# A minibinder against bacterial D-ribose pyranase

The binder covers a surface of bacterial D-ribose pyranase made mostly of loops, with a few helical positions, where aromatic side chains lie among polar and charged ones. It is a 93-residue minibinder and meets this surface with its second helix. The structures and every change in binding described here come from computation, with no measurement to confirm them.

Target sequence: MMRGRLLHPPLLAALGAAGHGAQILVCDANYPASTQSPPGAPRIHLNLAPGLVDAVRVTEVIAGAVPIEAGTVMAPNQDGPYAVGSDPDIFAEFARVLRAEGGPTQLDRLHRWDFYRAAGAPEVAAVVVTGEERLYGNLLLRIGVVRARG

Starting binder: QAPPDDLSPRELRRILRRANRDYDRELRRYQRRARRADRRYRRIARRHARGEVSEAEYQRARRRRNRADAELHSFQQDAGYLMQVYRRALRRQ

This is the structural model for those sequences.
Amino acid sequence: MMRGRLLHPPLLAALGAAGHGAQILVCDANYPASTQSPPGAPRIHLNLAPGLVDAVRVTEVIAGAVPIEAGTVMAPNQDGPYAVGSDPDIFAEFARVLRAEGGPTQLDRLHRWDFYRAAGAPEVAAVVVTGEERLYGNLLLRIGVVRARG
Amino acid sequence: QAPPDDLSPRELRRILRRANRDYDRELRRYQRRARRADRRYRRIARRHARGEVSEAEYQRARRRRNRADAELHSFQQDAGYLMQVYRRALRRQ
Repeated sequence: MMRGRLLHPPLLAALGAAGHGAQILVCDANYPASTQSPPGAPRIHLNLAPGLVDAVRVTEVIAGAVPIEAGTVMAPNQDGPYAVGSDPDIFAEFARVLRAEGGPTQLDRLHRWDFYRAAGAPEVAAVVVTGEERLYGNLLLRIGVVRARG
Repeated sequence: QAPPDDLSPRELRRILRRANRDYDRELRRYQRRARRADRRYRRIARRHARGEVSEAEYQRARRRRNRADAELHSFQQDAGYLMQVYRRALRRQ
């Protein structure tokens, strides 16, 4: 048995097969995972019920299992009828759990269409579908170099 | 748009009413567009597998289907986030 907090066999397998520079998409319950992911990437469904397995918790578990060198969020629109002018609170939660596991100190941001393109790129090794209900609860993780344990 | 914490309860309610009024109508429009693009894609994909359409035509249909799905999700995020934030701000007052 691994000593980490991750026990889910398909997710363990996907992370084990991924290497430095591979990406993992952690997405909300409404994300169109079947059409916004590369055809060869497994889709790992953790969305048992709304809000039960949320994206922040999944990110924390992944970051505890493999080194994470970057996390990218979709930037909210700054203009238009739905512009809000502030960042979703979930971004701070993503950043907090990544930092706690020795990952990046700040999140990268991509505008709407650039995010969808990145999430569909061949470098995405797996898509993890959560029950996340908060909007903008989508995070693209890049796996880093294995570091010596302190 | 002013930050939600700077708005009066009256302004928050006004913005929420506008967003709610339009949400179901716009959501259905995006859903219809995604369904149409998916049906077209599936038809073209079958013909492509039989050698009846070009790779370029197949890839255009695939991109259109993928974009329609993303447009639906993007709309839900934009409109849903605005409503979520403004509802939260109204509850705090």

Mutations always refer to the binder. Each design is built on, and compared with, the current lead, which at first is the starting binder.

Design 1. The predicted binding call for Q77E+D78T+R88K is a large loss. In the lead, binder Gln77 hydrogen-bonds to target Asn138 and the backbone of target Tyr136. Binder Asp78 and Arg88 form salt bridges with target Arg112 and Asp89, respectively. The variant cannot be placed reliably on the target. Losing the acid beside target Arg112 is a plausible cause, but the mutations cannot be judged separately.

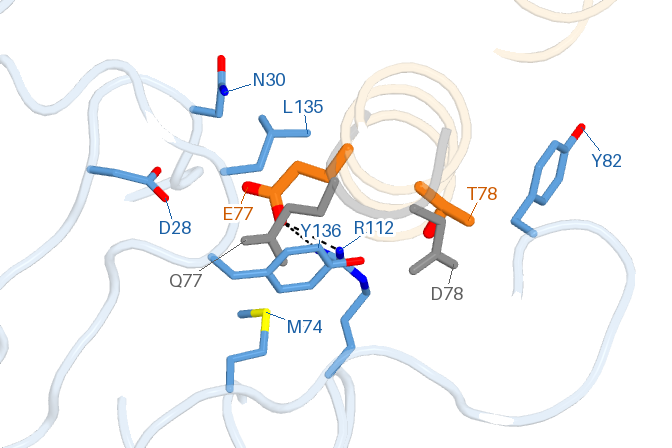
Q77E and D78T, with old side chains in gray, new ones in orange, and target residues including Tyr82, Arg112 and Tyr136 in blue. Dashes in these pictures mark polar contacts in a single prediction; the description keeps to bonds found in a majority of the models.

Design 2. According to the structural model, S74V+A79S+Y81H greatly decreases binding. Binder Ser74 gives up its hydrogen bond to target Arg112, and position 79 no longer rests on target Tyr82. Binder Tyr81 lies against target Val84, Pro88, Leu135 and Tyr136 in the lead, whereas His81 only grazes target Ala29 and Asn30. The binder sits differently, perhaps because it loses polar and aromatic anchors together.

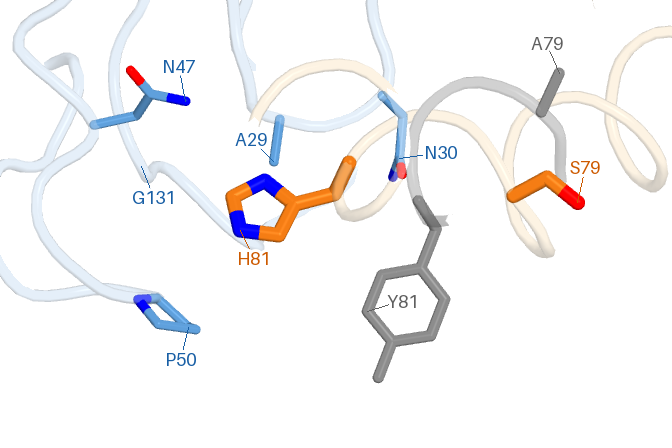
Y81H and A79S near target Ala29 and Asn30, with the two designs superimposed.

Design 3. With E71L+G80A+Y86Q, the binder's predicted hold on the target loosens sharply. In the lead, binder Glu71 rests on target Trp113, while binder Gly80 and Tyr86 only brush target Leu135 and Val84. The variant has no dependable bound structure, and these modest contacts do not explain so large a loss.

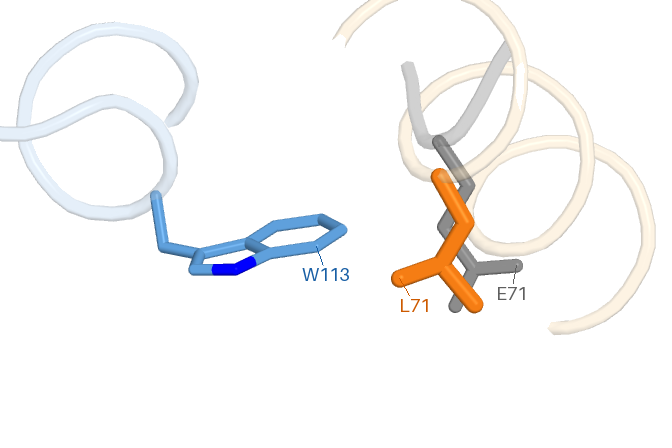
E71L beside target Trp113.

Design 4. Once S74A+Q77Y+Y81T is introduced, the modelled interaction weakens greatly. Binder Tyr77 hydrogen-bonds to target Asp28 and Asn138, but binder Ala74 cannot hydrogen-bond to target Arg112 as serine does. Binder Thr81 keeps target Leu135 and Tyr136 while losing Val84, Pro88 and the tyrosine's hydrogen bonds to the backbone of that loop. Binder residues 65, 66 and 69 also lose contacts with target Thr35 and Gln36. The new contacts apparently cannot make up for these losses.

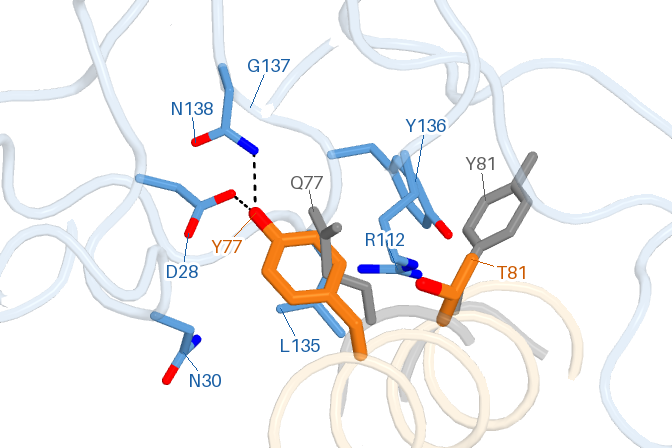
Q77Y and Y81T among target Asp28, Asn30, Leu135, Tyr136 and Asn138.

Design 5. The computed binding call for D78P is a loss. Binder Asp78 pairs with target Arg112 and hydrogen-bonds to target Asn77 and Tyr136. Proline does neither and instead touches target Asn30, with the binder repositioned. The missing carboxylate probably matters, and proline, which lacks a backbone NH, may also distort the helix.

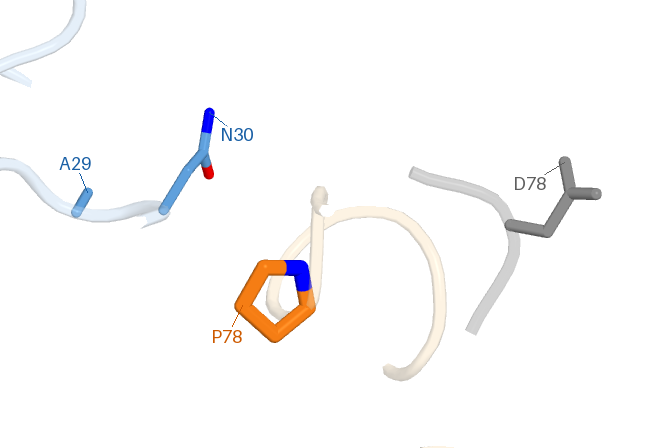
D78P near target Ala29 and Asn30, with the two designs superimposed.

Design 6. According to the structural model, E71V increases binding. Both side chains lie against target Trp113, and a small nonpolar group may suit the indole ring better than a charged one. Leucine, also nonpolar, comes with other mutations in design 3, so it offers no clean comparison. The contacts alone do not explain the gain, since some are lost elsewhere, including the hydrogen bond from binder Gln77 to target Asn138. This design becomes the current lead.

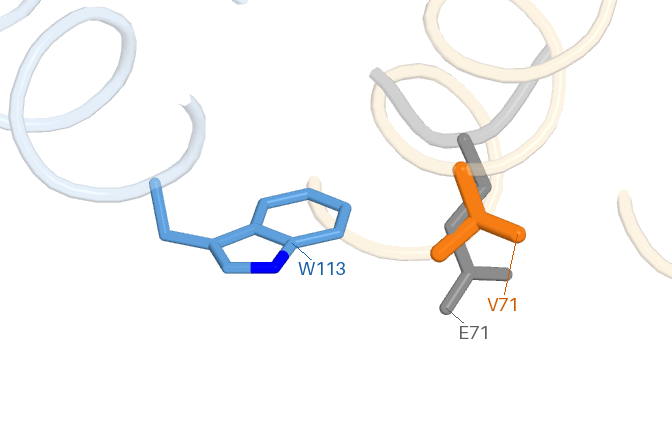
E71V beside target Trp113.

Design 7. With R65Q+A79V+R88N, the predicted hold on the target is essentially unchanged. Binder Gln65 still touches target Thr35, and binder Val79 still touches target Tyr82, which gains contacts from binder Asp22 and Asp78. Binder Asn88 loses the salt bridge to target Asp89, so that bridge seems dispensable, or is offset here. The mutations are not carried forward.

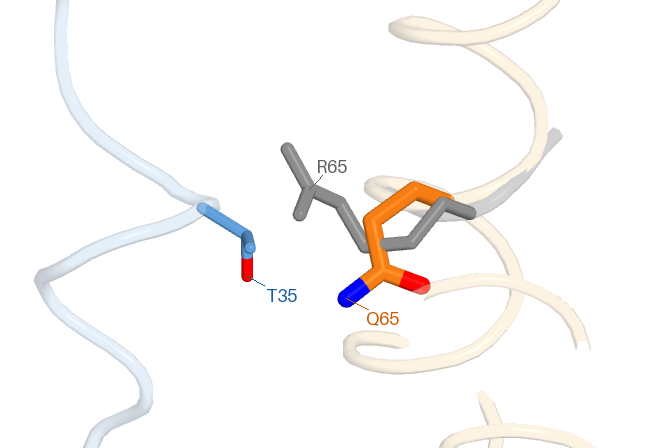
R65Q beside target Thr35.

Design 8. Once A70R+D78E+L82F is introduced, the modelled interaction strengthens. Binder Arg70 reaches further than alanine, hydrogen-bonding to target Gln36 and lying along target Trp113 and Tyr116. Binder Glu78 keeps the salt bridge to target Arg112 and the hydrogen bond to target Asn77 and now packs against both, though it drops the bond to target Tyr136. Binder Phe82 sets an aromatic ring against target Tyr82 and Val84, the same partners as leucine. Larger side chains that preserve the existing pairings may fill the interface better, but no single mutation can be credited. This design, which retains E71V, becomes the current lead.

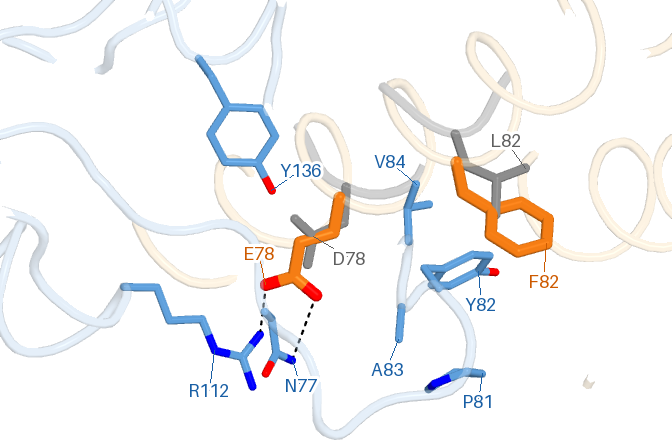
D78E and L82F with target Asn77, Tyr82, Val84 and Arg112.

Design 9. The predicted binding call for Y81I+F82H+R88L is a large loss. The binder shifts, and none of the new side chains keeps a stable contact with the target. In the lead, binder Tyr81 and Phe82 both cover target Val84, and Tyr81 hydrogen-bonds to target Ser86 and Asp87. Given design 7, replacing these rings is a likelier cause than losing the salt bridge from binder Arg88.

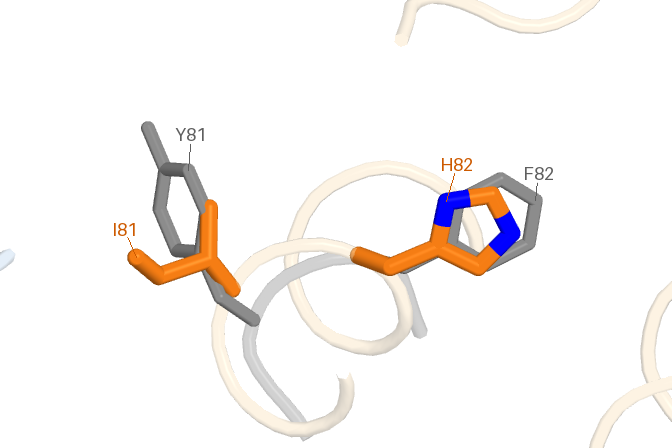
Y81I and F82H, with the two designs superimposed and only the binder drawn.

Design 10. According to the structural model, E78V greatly decreases binding. Valine can neither pair with target Arg112 nor hydrogen-bond to target Asn77. It finds no lasting partner, and the binder adopts another position. Together with D78P, this single mutation suggests that an acid at position 78 helps fix the helix in place.

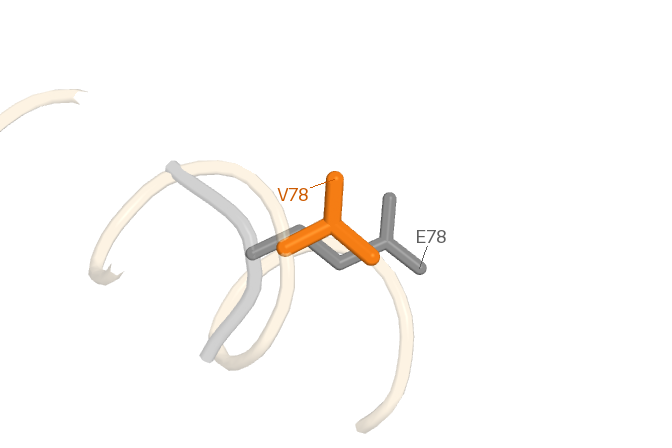
E78V, with the two designs superimposed and only the binder drawn.

Design 11. With R70Y+Q77E+F82M, the computed hold on the target loosens markedly. Binder Tyr70 still covers target Trp113 and Tyr116 but loses the hydrogen bond to target Gln36, while binder Met82 keeps phenylalanine's partners. Binder Glu77 trades glutamine's bond to the backbone of target Tyr136 for a salt bridge with target Arg112, yet lies close to target Asp28. Repulsion between these acids may contribute, here and in design 1, though Q77E is not tested alone.

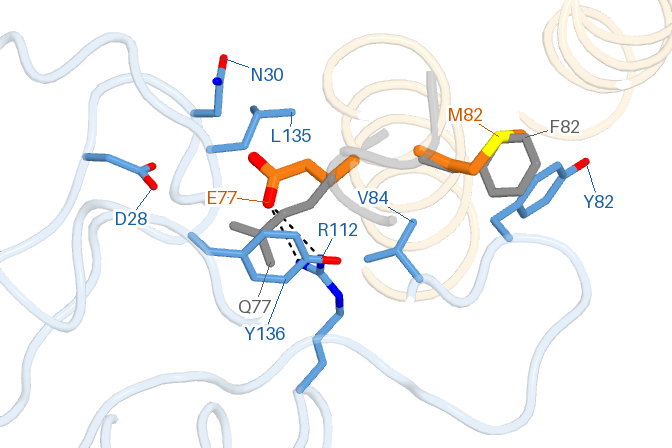
Q77E and F82M with target Asp28, Tyr82, Val84, Arg112 and Tyr136.

Design 12. Once S74M is introduced, the predicted interaction weakens. Methionine fits against target Arg112, Trp113 and Tyr116 but loses serine's hydrogen bond to Arg112. Nearby, binder Glu78 loses its bond to target Asn77 and its packing against target Arg112, although binder Asp69 and His73 gain contacts. The serine hydroxyl may help organize this polar cluster, which also fits the losses in the designs carrying valine or alanine here.

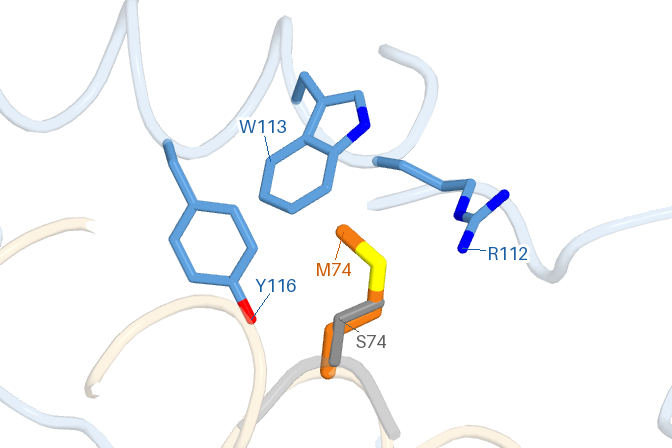
S74M among target Arg112, Trp113 and Tyr116.

Design 13. The modelled binding call for F75Y+E78M+Y81H is a large loss. In the lead, binder Phe75 rests on target Tyr82, binder Glu78 pairs with target Arg112, and binder Tyr81 spans target Val84, Pro88 and Tyr136. No trustworthy complex emerges for the variant. Removing the acid could be enough, as in design 10, so little can be learned about F75Y.

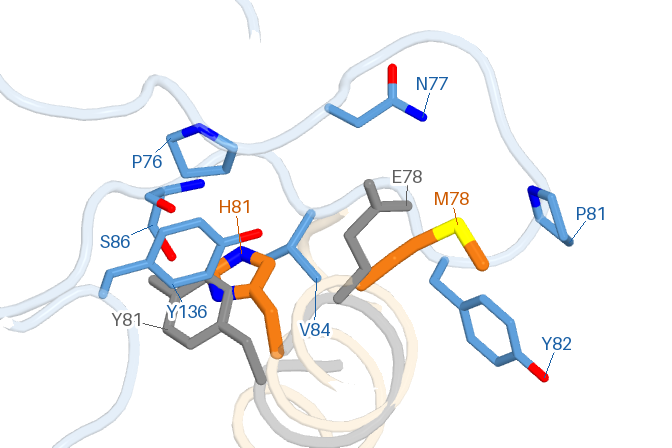
Y81H and E78M overlaid on the lead's complex, near target Asn77, Tyr82, Val84 and Tyr136.

Design 14. According to the structural model, H73T+Q77K+V85M greatly decreases binding. In the lead, binder His73 nestles against target Tyr31, Pro32 and Tyr116 and hydrogen-bonds to Tyr116. Binder Gln77 bonds to the backbone of target Tyr136, and binder Val85 touches target Val84. The variant's placement is too uncertain to assign contacts. Threonine may be too short to replace the histidine ring, but the other mutations could matter as much.

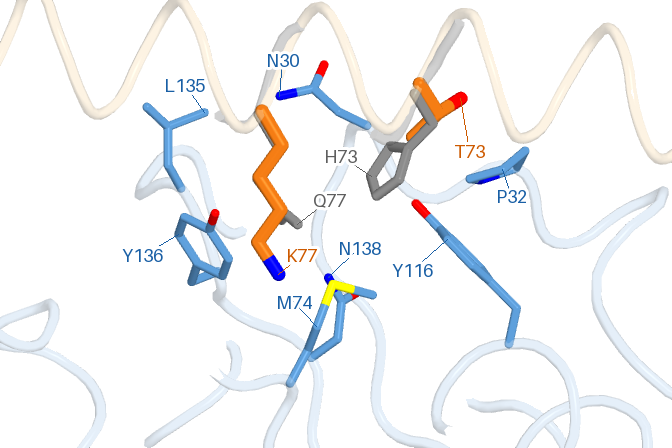
H73T and Q77K overlaid on the lead's complex, near target Asn30, Pro32, Tyr116 and Tyr136.

Design 15. With N66D+Y81Q+F82R, the predicted hold on the target loosens sharply. Binder Asp66 keeps the backbone hydrogen bond to target Gln36 but no longer packs against target Thr35. Binder Gln81 still touches target Pro88 and Tyr136, but loses Val84 and the hydrogen bonds to Ser86 and Asp87. Binder Arg82 bonds to the backbone of target Pro81 while placing a charge by target Tyr82 and Val84, and binder Glu78 loses target Asn77. This largely nonpolar patch probably suits the original rings better.

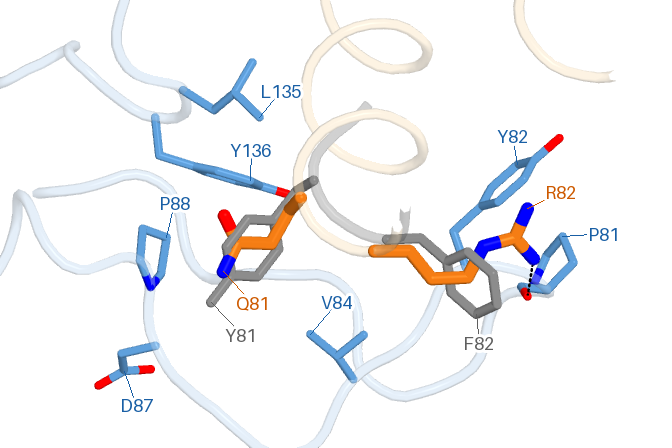
Y81Q and F82R with target Pro81, Tyr82, Val84, Pro88 and Tyr136.

The best design overall is design 8, which carries A70R+E71V+D78E+L82F relative to the start. Its interface is modelled with confidence, and it is predicted to bind far better than the starting binder.

Final binder: QAPPDDLSPRELRRILRRANRDYDRELRRYQRRARRADRRYRRIARRHARGEVSEAEYQRARRRRNRADRVLHSFQQEAGYFMQVYRRALRRQ

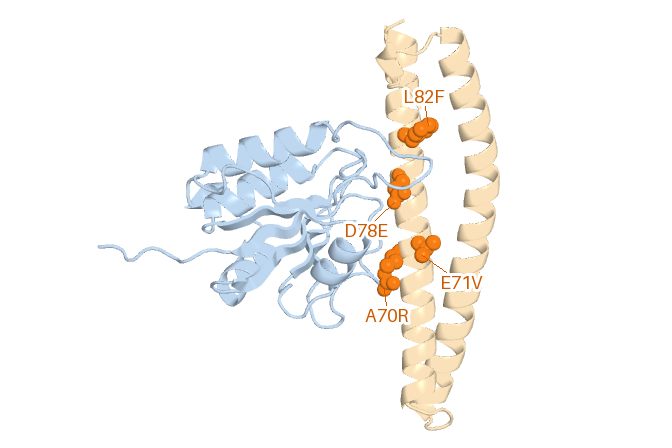
The whole final complex, with the target in pale blue, the binder in pale orange and the side chains that differ from the start as orange spheres.

The predictions favor a helix with an acid at binder position 78, facing target Arg112 and Asn77, and a serine at position 74 that hydrogen-bonds to the same arginine. Single mutations support both choices. Valine is also favored over glutamate at binder position 71, near target Trp113, although it is not a steady contact in the final model.

Evidence from combined mutations favors Tyr81 on the binder, for its packing and hydrogen bonds along the target loop from Val84 to Pro88, and a large nonpolar residue such as Phe82 against target Tyr82 and Val84. It also favors binder Arg70 reaching target Gln36, binder His73 beside target Tyr116, and a neutral glutamine at position 77 bonding to the backbone of target Tyr136. Binder positions 65, 79 and 88 appear more tolerant. The models advise against removing the acid at 78 or the hydroxyl at 74 and, less certainly, against shrinking Tyr81 or putting a charge at 77 or 82.